# Designing a nanobody against an EAL domain

The target is the diguanylate cyclase/phosphodiesterase domain 2 (EAL) from Enterobacteriaceae.

Target sequence: MFAAIAAEDRYRFDLESKAYAFALAGQLPLGKHQLAINLLPGSLYHHPDAVGWLMDSLLAAGLRPDQVLIEVTETEVITCFDQFRKVLKALRVAGMKLAIDDFGAGYSGLSLLTRFQPDKIKVDAELVRDIHISGTKQAIVASVVRCCEDLGITVVAEGVETLEEWCWLQSVGIRLFQGFLFFPTLP

Starting nanobody, numbered sequentially: QVQLVESGGGLVQAGGSLRLSCAASGRTSSIVQMGWFRQAPGKEREFVAAIKWSSGSTYYADSVKGRFTISRDNAKNTVYLQMNSLKPEDTAVYYCAAEVEVVYMGERLYTLYWGQGTQVTVSS

The predicted pose of the binder on its target:
């Protein structure tokens, strides 16, 4: 289905399909938890009023903006940072938060952080794999962690599979991890 | 924040038994698994045994199956490692570990806490 849709139609569809997620979340007792919404960066950039649409939709579902986390991936090419940066500013003014998933997949993530600063990043599993024996990955991740500390960005590691990977990641200051990783798991 | 305190280590002759305890304190309601690792001099820390907190399911390293038993007391937030038929190669510092769920920005994330370690020495 998506392969037959023009790029702008794909972005509009991606954004507008989130009304269903908001409606479901509005029926749940979220408490202090947030609803994470994955969006293509283009869905925020190409829509004439993406933030307005998101705000209207979440409010109609009975949610507050501070209950919503917008997640975008690094692998989607952002074609105009100035327009995207304006959308990010609007999201923050509205009270929504931003996370970048799969950070480091393209090895261009630090330049992205000079243009906007999310609240959280998730370091990509490919960058984490065998990091304890890769000087190149170690140098990149240590630099990312230091940069994020200076900018007030929370760092999460994903795809950790071994104790050795975890020990190295903890040694540079990463304390939050996605998935069950520390004990050999039963099949 | 979770704090882990091990006890029960010591010197024992080969063939003997020891029981290790690990008491968890602090924000223990988020513990999802607890277990034991060990580190012999000059070697890397290795897995020994684990127990899933909700189900009670257990898992053991091949080198200790049939000799070691992990168990728990949920009311005391304590895990035990009964070590029988001890061998000189079981000599190590034994570390308790707790895997803890942390909810952060809408996600279930995890972290690992370690105890200080307790020395087990098996003489021949």
């Amino acid at each position: 289905m998506f392969a037959a849709i023009a790029a702008e139609d794909r972005y509009r569809f991606d954004l507008e399909s989130k009304a269903y997620a908001f409606a479901l979340a509005g029926q749940l007792p979220l408490g202090k938890h947030q609803l994470a919404i994955n969006l293509l960066p283009g869905s925020l950039y190409h829509h004439p009023d993406a933030v307005g649409w998101l705000m209207d939709s979440l409010l109609a579902a009975g949610l507050r903006p501070d209950q919503v986390l917008i997640e975008v991936t690094e692998t989607e090419v952002i074609t105009c940072f100035d327009q995207f940066r304006k959308v990010l500013k609007a999201l923050r003014v509205a009270g929504m938060k931003l996370a970048i998933d799969d950070f480091g997949a393209g090895y261009s993530g630090l330049s992205l952080l000079t243009r906007f600063q999310p609240d959280k990043i998730k370091v990509d599993a490919e960058l984490v794999r065998d990091i304890h024996i890769s000087g190149t990955k170690q140098a990149i991740v240590a630099s990312v962690v230091r940069c994020c500390e200076d900018l007030g960005i929370t760092v999460v590691a994903e795809g950790v599979e071994t104790l050795e990977e975890w020990c190295w990641l903890q040694s540079v200051g990463i304390r939050l991890f996605q998935g069950f990783l520390f004990f050999p798991t039963l099949p | 924040q979770v704090q882990l305190v091990e006890s029960g280590g010591g010197l024992v002759q080969a063939g003997g038994s020891l029981r290790l305890s690990c008491a968890a304190s602090g924000r223990t309601s988020s513990i999802v698994q607890m277990g034991w690792f060990r580190q012999a001099p000059g070697k890397e820390r290795e897995f020994v045994a684990a127990i899933k907190w909700s189900s009670g399911s257990t898992y053991y390293a091949d080198s200790v199956k049939g000799r070691f038993t992990i168990s728990r007391d949920n009311a005391k937030n304590t895990v035990y490692l009964q070590m029988n038929s001890l061998k000189p190669e079981d000599t190590a510092v034994y570390y308790c570990a707790a895997e803890v769920e942390v909810v952060y920005m809408g996600e279930r994330l995890y972290t690992l806490y370690w105890g200080q370690g307790t020395q087990v020495t098996v003489s021949s």

Nothing here was measured in a lab: the structures and all changes in binding are computed predictions.

## The CDR loops and the target's hydrophobic surface

The first trial combines Q33H, Y104R and G106Y, and the variant is predicted to bind more weakly than the starting design. Originally, Q33 rests on target F183, Y104 lies against target K120, T154 and L176 while hydrogen-bonding to T154, and G106 grazes target Q34. The variant cannot be placed reliably, so its contacts are unknown. Arginine beside a target lysine may be unfavorable, but any of the substitutions could be responsible.

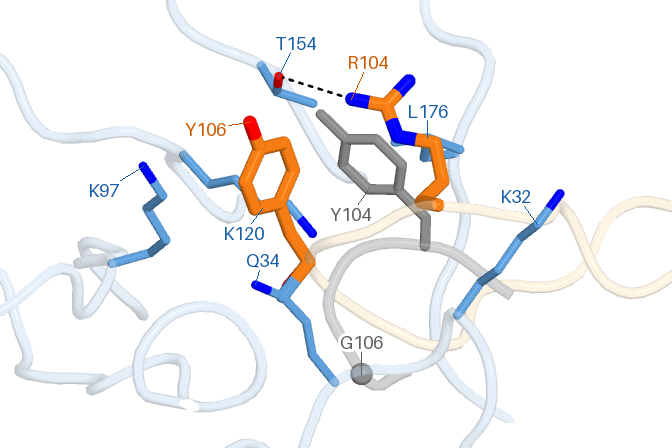
Y104R and G106Y near target Q34, K120, T154 and L176, with old side chains gray, new ones orange and target residues blue. Each close-up shows one of several predicted models, with close polar atoms joined by dashes; the text counts only contacts that most of the models share.

With L112D, the nanobody is predicted to bind more weakly. This CDR3 leucine sits against target W166 and F182, and the aspartate variant has no dependable pose. Burying a charge among aromatic rings probably costs hydration and offers little in return.

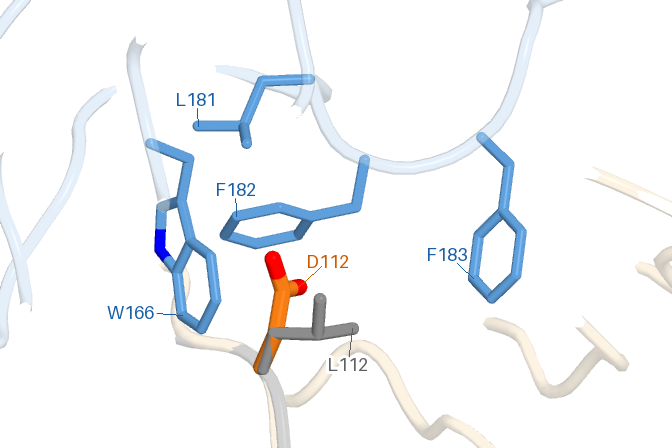
L112D, overlaid on the earlier pose, with target W166, L181, F182 and F183.

G35V leaves predicted binding about the same. The CDR1 glycine only brushes target F183, and valine brushes both F182 and F183, while binder Q33 and A50 lose contact with F183. The extra bulk seems to buy nothing, and the starting sequence remains the working design.

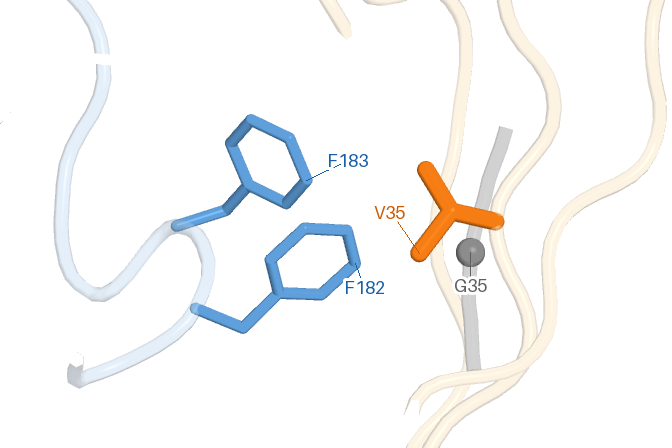
G35V beside target F182 and F183.

On its own, G106K is predicted to bind more weakly. Glycine's light touch on target Q34 hardly explains this, and the lysine variant yields no trustworthy structure. CDR3 may need glycine's small size or unusual backbone freedom here.

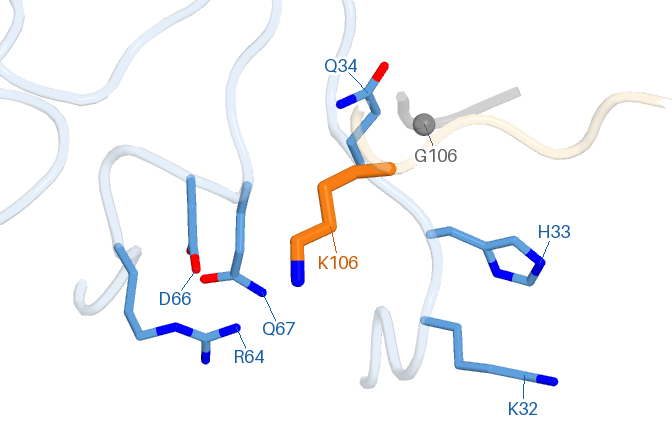
G106K near target K32, Q34, R64, D66 and Q67.

Next come Y59W, Y104T and L109V, a combination predicted to bind more weakly. Y59 in CDR2 covers target P184 and L186, Y104 has its contacts around target T154, and L109 nestles among target V156, L176, F177 and Q178. Valine might be too short for that hollow, but without a reliable pose or separate tests, the cause stays open.

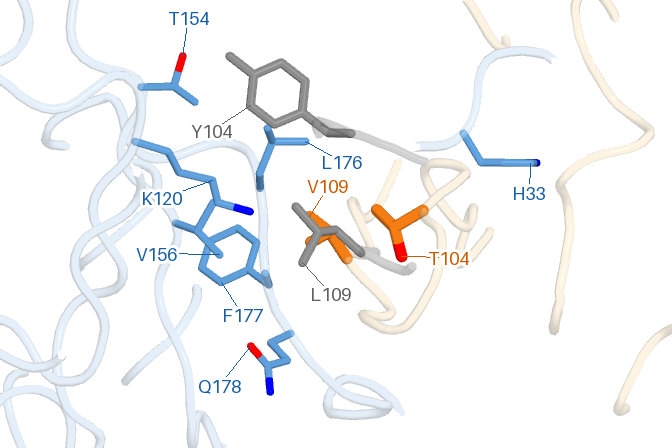
L109V and Y104T, overlaid on the earlier pose, with target K120, T154, V156, L176 and F177.

A variant carrying G106K, E107Y and L109V is predicted to bind more weakly, and its position on the target is uncertain. E107 forms salt bridges with target K120 and K122, which tyrosine cannot replace, though it also sits near the like-charged target E71. Since G106K is unfavorable alone, this trial says little about its companions.

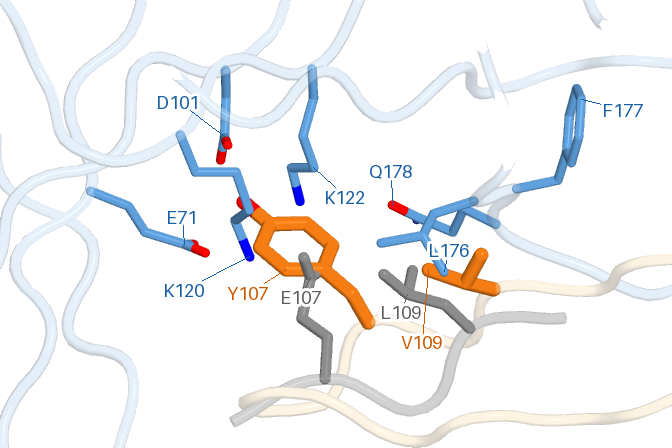
E107Y and L109V, overlaid on the earlier pose, with target E71, K120, K122, L176 and F177.

## Around the target's C-terminal loop

Together, M34I, Y59Q and E99Q are predicted to make the nanobody bind more tightly, and all three enter the working design. Each position keeps its partners: 34 skims target F183, 59 meets target P184 and L186, and 99 meets target F180 and F183. Elsewhere, binder K52 reaches target L186 and binder L112 reaches F183, while binder F37 loses target L163 and binder F47 loses F183. A neutral amide may suit the phenylalanines better than glutamate does, though its contribution is not isolated.

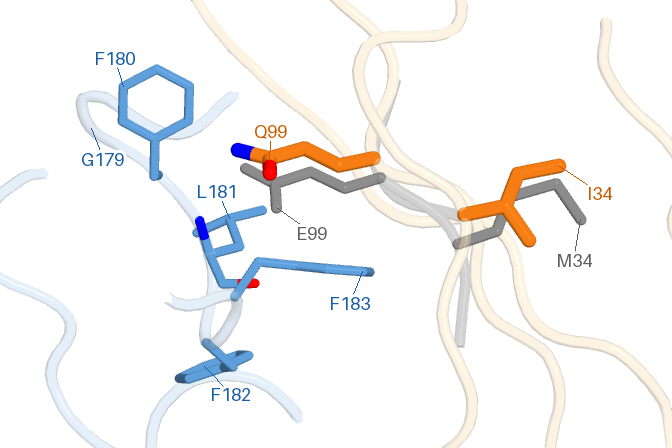
E99Q and M34I beside target F180, L181, F182 and F183.

Q59F is predicted to bind more tightly and is carried forward. Glutamine touched target P184 and L186, whereas phenylalanine touches only P184. Binder A50 now also meets P184, and binder K52 gains contact with target P187 and a hydrogen bond to the backbone of target L186. Aromatic rings pair well with proline, but the earlier tyrosine had a ring too, so the benefit may lie in how the surrounding CDR2 settles.

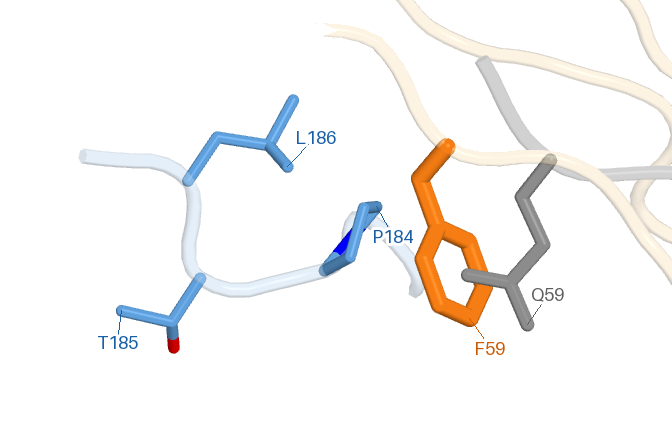
Q59F beside target P184, T185 and L186.

## CDR3 along the target's strands

With Y104T, M105P and R108I, the design is predicted to bind far more tightly, and it becomes the working design. T104 gives up the tyrosine's contacts, including the bond to target T154, and hydrogen-bonds to target K120. Methionine at 105 touched target K97, D119 and K120, while proline keeps only K97. Neither residue at 108 makes a lasting contact.

The notable gains are next door. Binder V103 meets target Q34, and the backbone of binder G106 hydrogen-bonds to the backbones of target A36 and Q67. Proline may hold the loop in a shape that permits this, although no substitution can claim the credit alone. Y104T also appeared in an unfavorable combination, so its company matters.

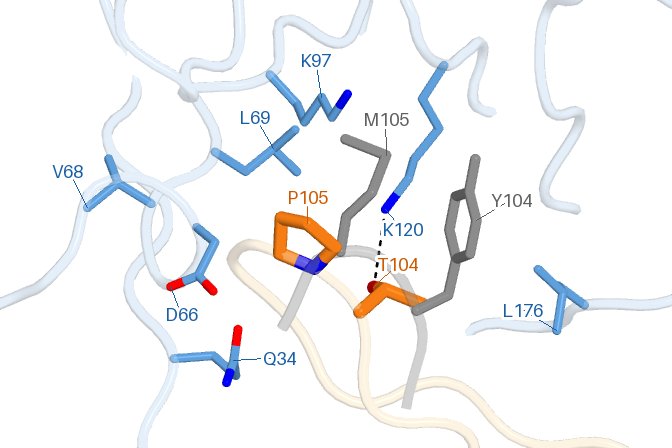
M105P and Y104T near target Q34, L69, K97, K120 and L176.

Combining P105I, G106Y and L109G gives a variant predicted to bind far more weakly, with no credible pose. It replaces the proline against target K97, the glycine bonded to target Q34, A36 and Q67, and the leucine beside target V156 and L176. Both loop shape and hydrophobic burial could suffer.

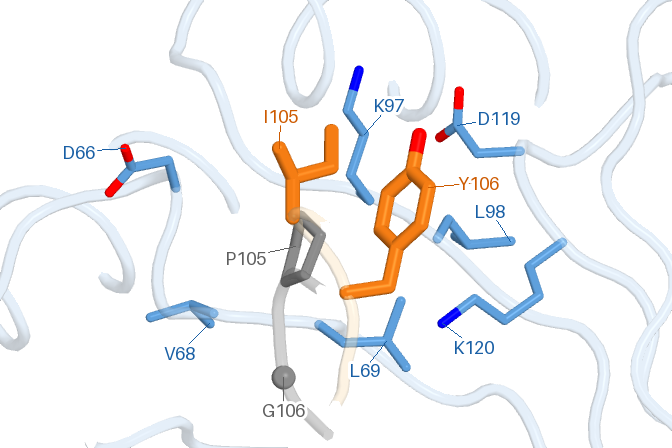
G106Y and P105I, overlaid on the earlier pose, with target D66, V68, L69 and K97.

Q99L, P105M and E107V yield a design predicted to bind far more weakly. By now Q99 hydrogen-bonds to the backbone of target F180, P105 rests on target K97, and E107 still pairs with target K120 and K122. The variant's pose is unresolved, but leucine and valine side chains can make neither polar interaction.

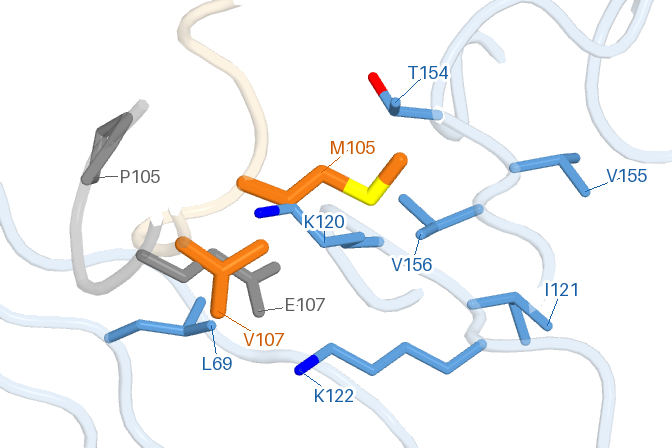
P105M and E107V, overlaid on the earlier pose, with target L69, K120, K122 and V156.

## The aromatic patch and neighboring loops

The nanobody is predicted to bind far more weakly with A98E, P105M and L112F. A98 grazed target F183, and glutamate finds no steady partner. M105 extends beyond target K97 to L69, D119 and K120, while F112 adds target F177 to the leucine's partners W166, L181, F182 and F183. Yet binder K52 and S55 lose their backbone hydrogen bonds to target L186 and P187. Extra local contact may come at the expense of the fit elsewhere.

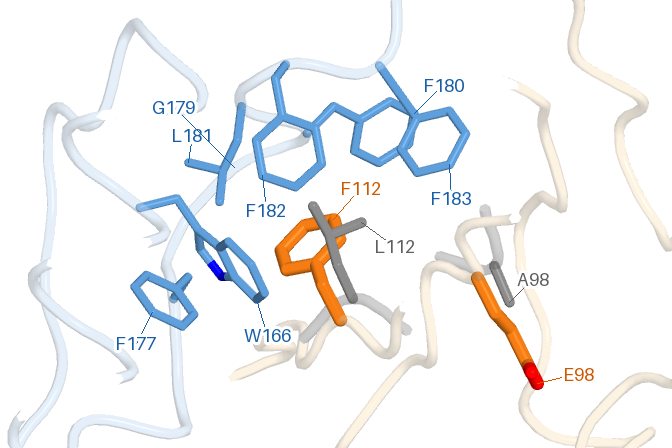
L112F and A98E near target W166, F177, L181, F182 and F183.

The set S55I, P105F and L109Q is predicted to bind more weakly. Isoleucine forfeits the serine's hydrogen bond to the backbone of target P187. F105 spreads from target K97 onto L69, D119 and K120, and Q109 keeps the leucine's neighbors while hydrogen-bonding to target Q178. The backbone of binder T104 also bonds to target K120, but binder Q33, A50 and K52 lose contacts with the target's C-terminal loop. Those losses, or an amide in a hydrophobic hollow, may outweigh the gains.

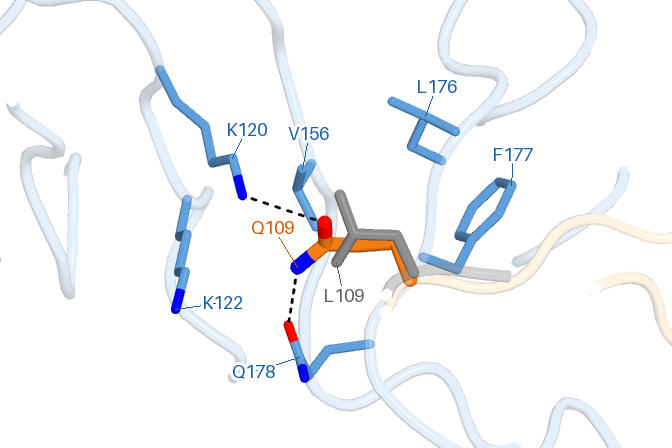
L109Q among target V156, L176, F177 and Q178.

With I34L, T104I and Y110T, the design is predicted to bind far more weakly and cannot be placed with confidence. I34 only skims target F183, but T104 hydrogen-bonds to target K120, which an isoleucine side chain cannot do. Y110 pairs its backbone with target F177 and covers target G179, F180 and L181, a surface probably too broad for threonine.

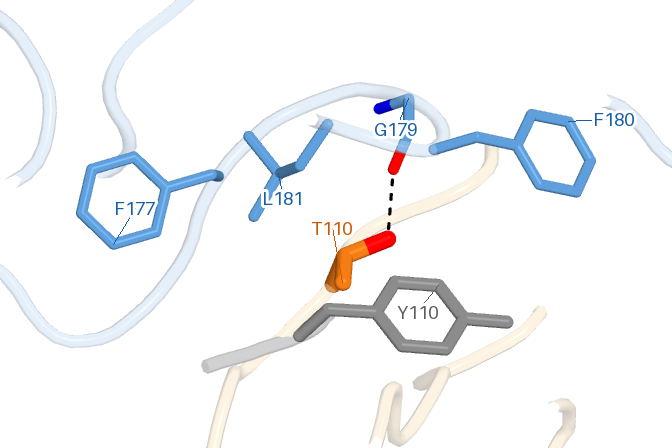
Y110T beside target F177, G179, F180 and L181.

L112I is predicted to bind more weakly. Isoleucine retains leucine's partners, target W166, L181, F182 and F183, and binder W114 gains F182. However, binder Q33 loses target L186, A50 loses F183 and Y110 loses L181. Branching closer to the backbone may unsettle the neighbors, suggesting that shape matters here as well as hydrophobicity.

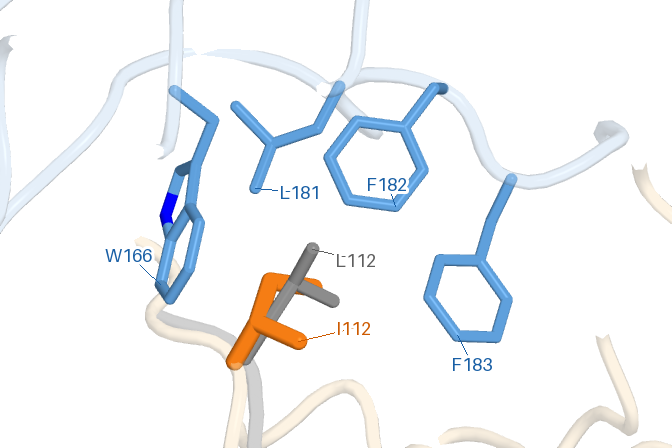
L112I among target W166, L181, F182 and F183.

## What this target wants

The best design carries M34I, Y59F, E99Q, Y104T, M105P and R108I. It has a confidently modelled interface and is predicted to bind far more tightly than the start.

Final nanobody: QVQLVESGGGLVQAGGSLRLSCAASGRTSSIVQIGWFRQAPGKEREFVAAIKWSSGSTFYADSVKGRFTISRDNAKNTVYLQMNSLKPEDTAVYYCAAQVEVVTPGEILYTLYWGQGTQVTVSS

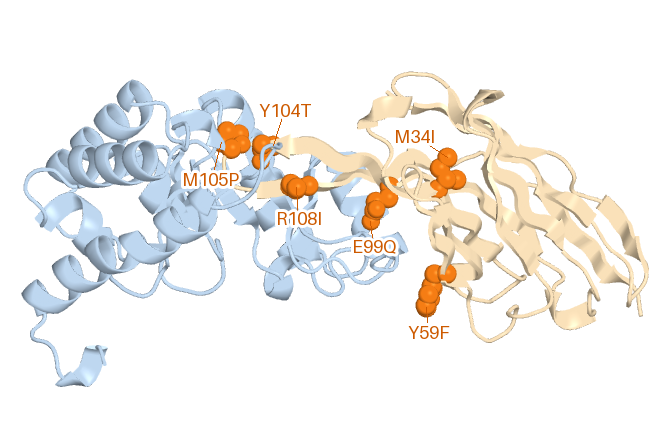
The final complex, with the target pale blue, the binder pale orange and side chains that differ from the start as orange spheres.

The predictions favor a CDR3 that bonds to the target's backbone through G106 and Y110 and covers its hydrophobic surface with L109, Y110 and L112. Polar side chains belong where they have partners: T104 and E107 at the target's lysines, and Q99, K52 and S55 at its exposed backbone. Phenylalanine at binder 59 suits target P184, and proline at binder 105 is part of the most favorable combination.

The clearest things to avoid are lysine in place of G106 and aspartate or isoleucine in place of L112. Larger residues at binder 105, replacements for L109 or Y110, and loss of the polar partners also fare poorly in the predictions, though only combinations test them.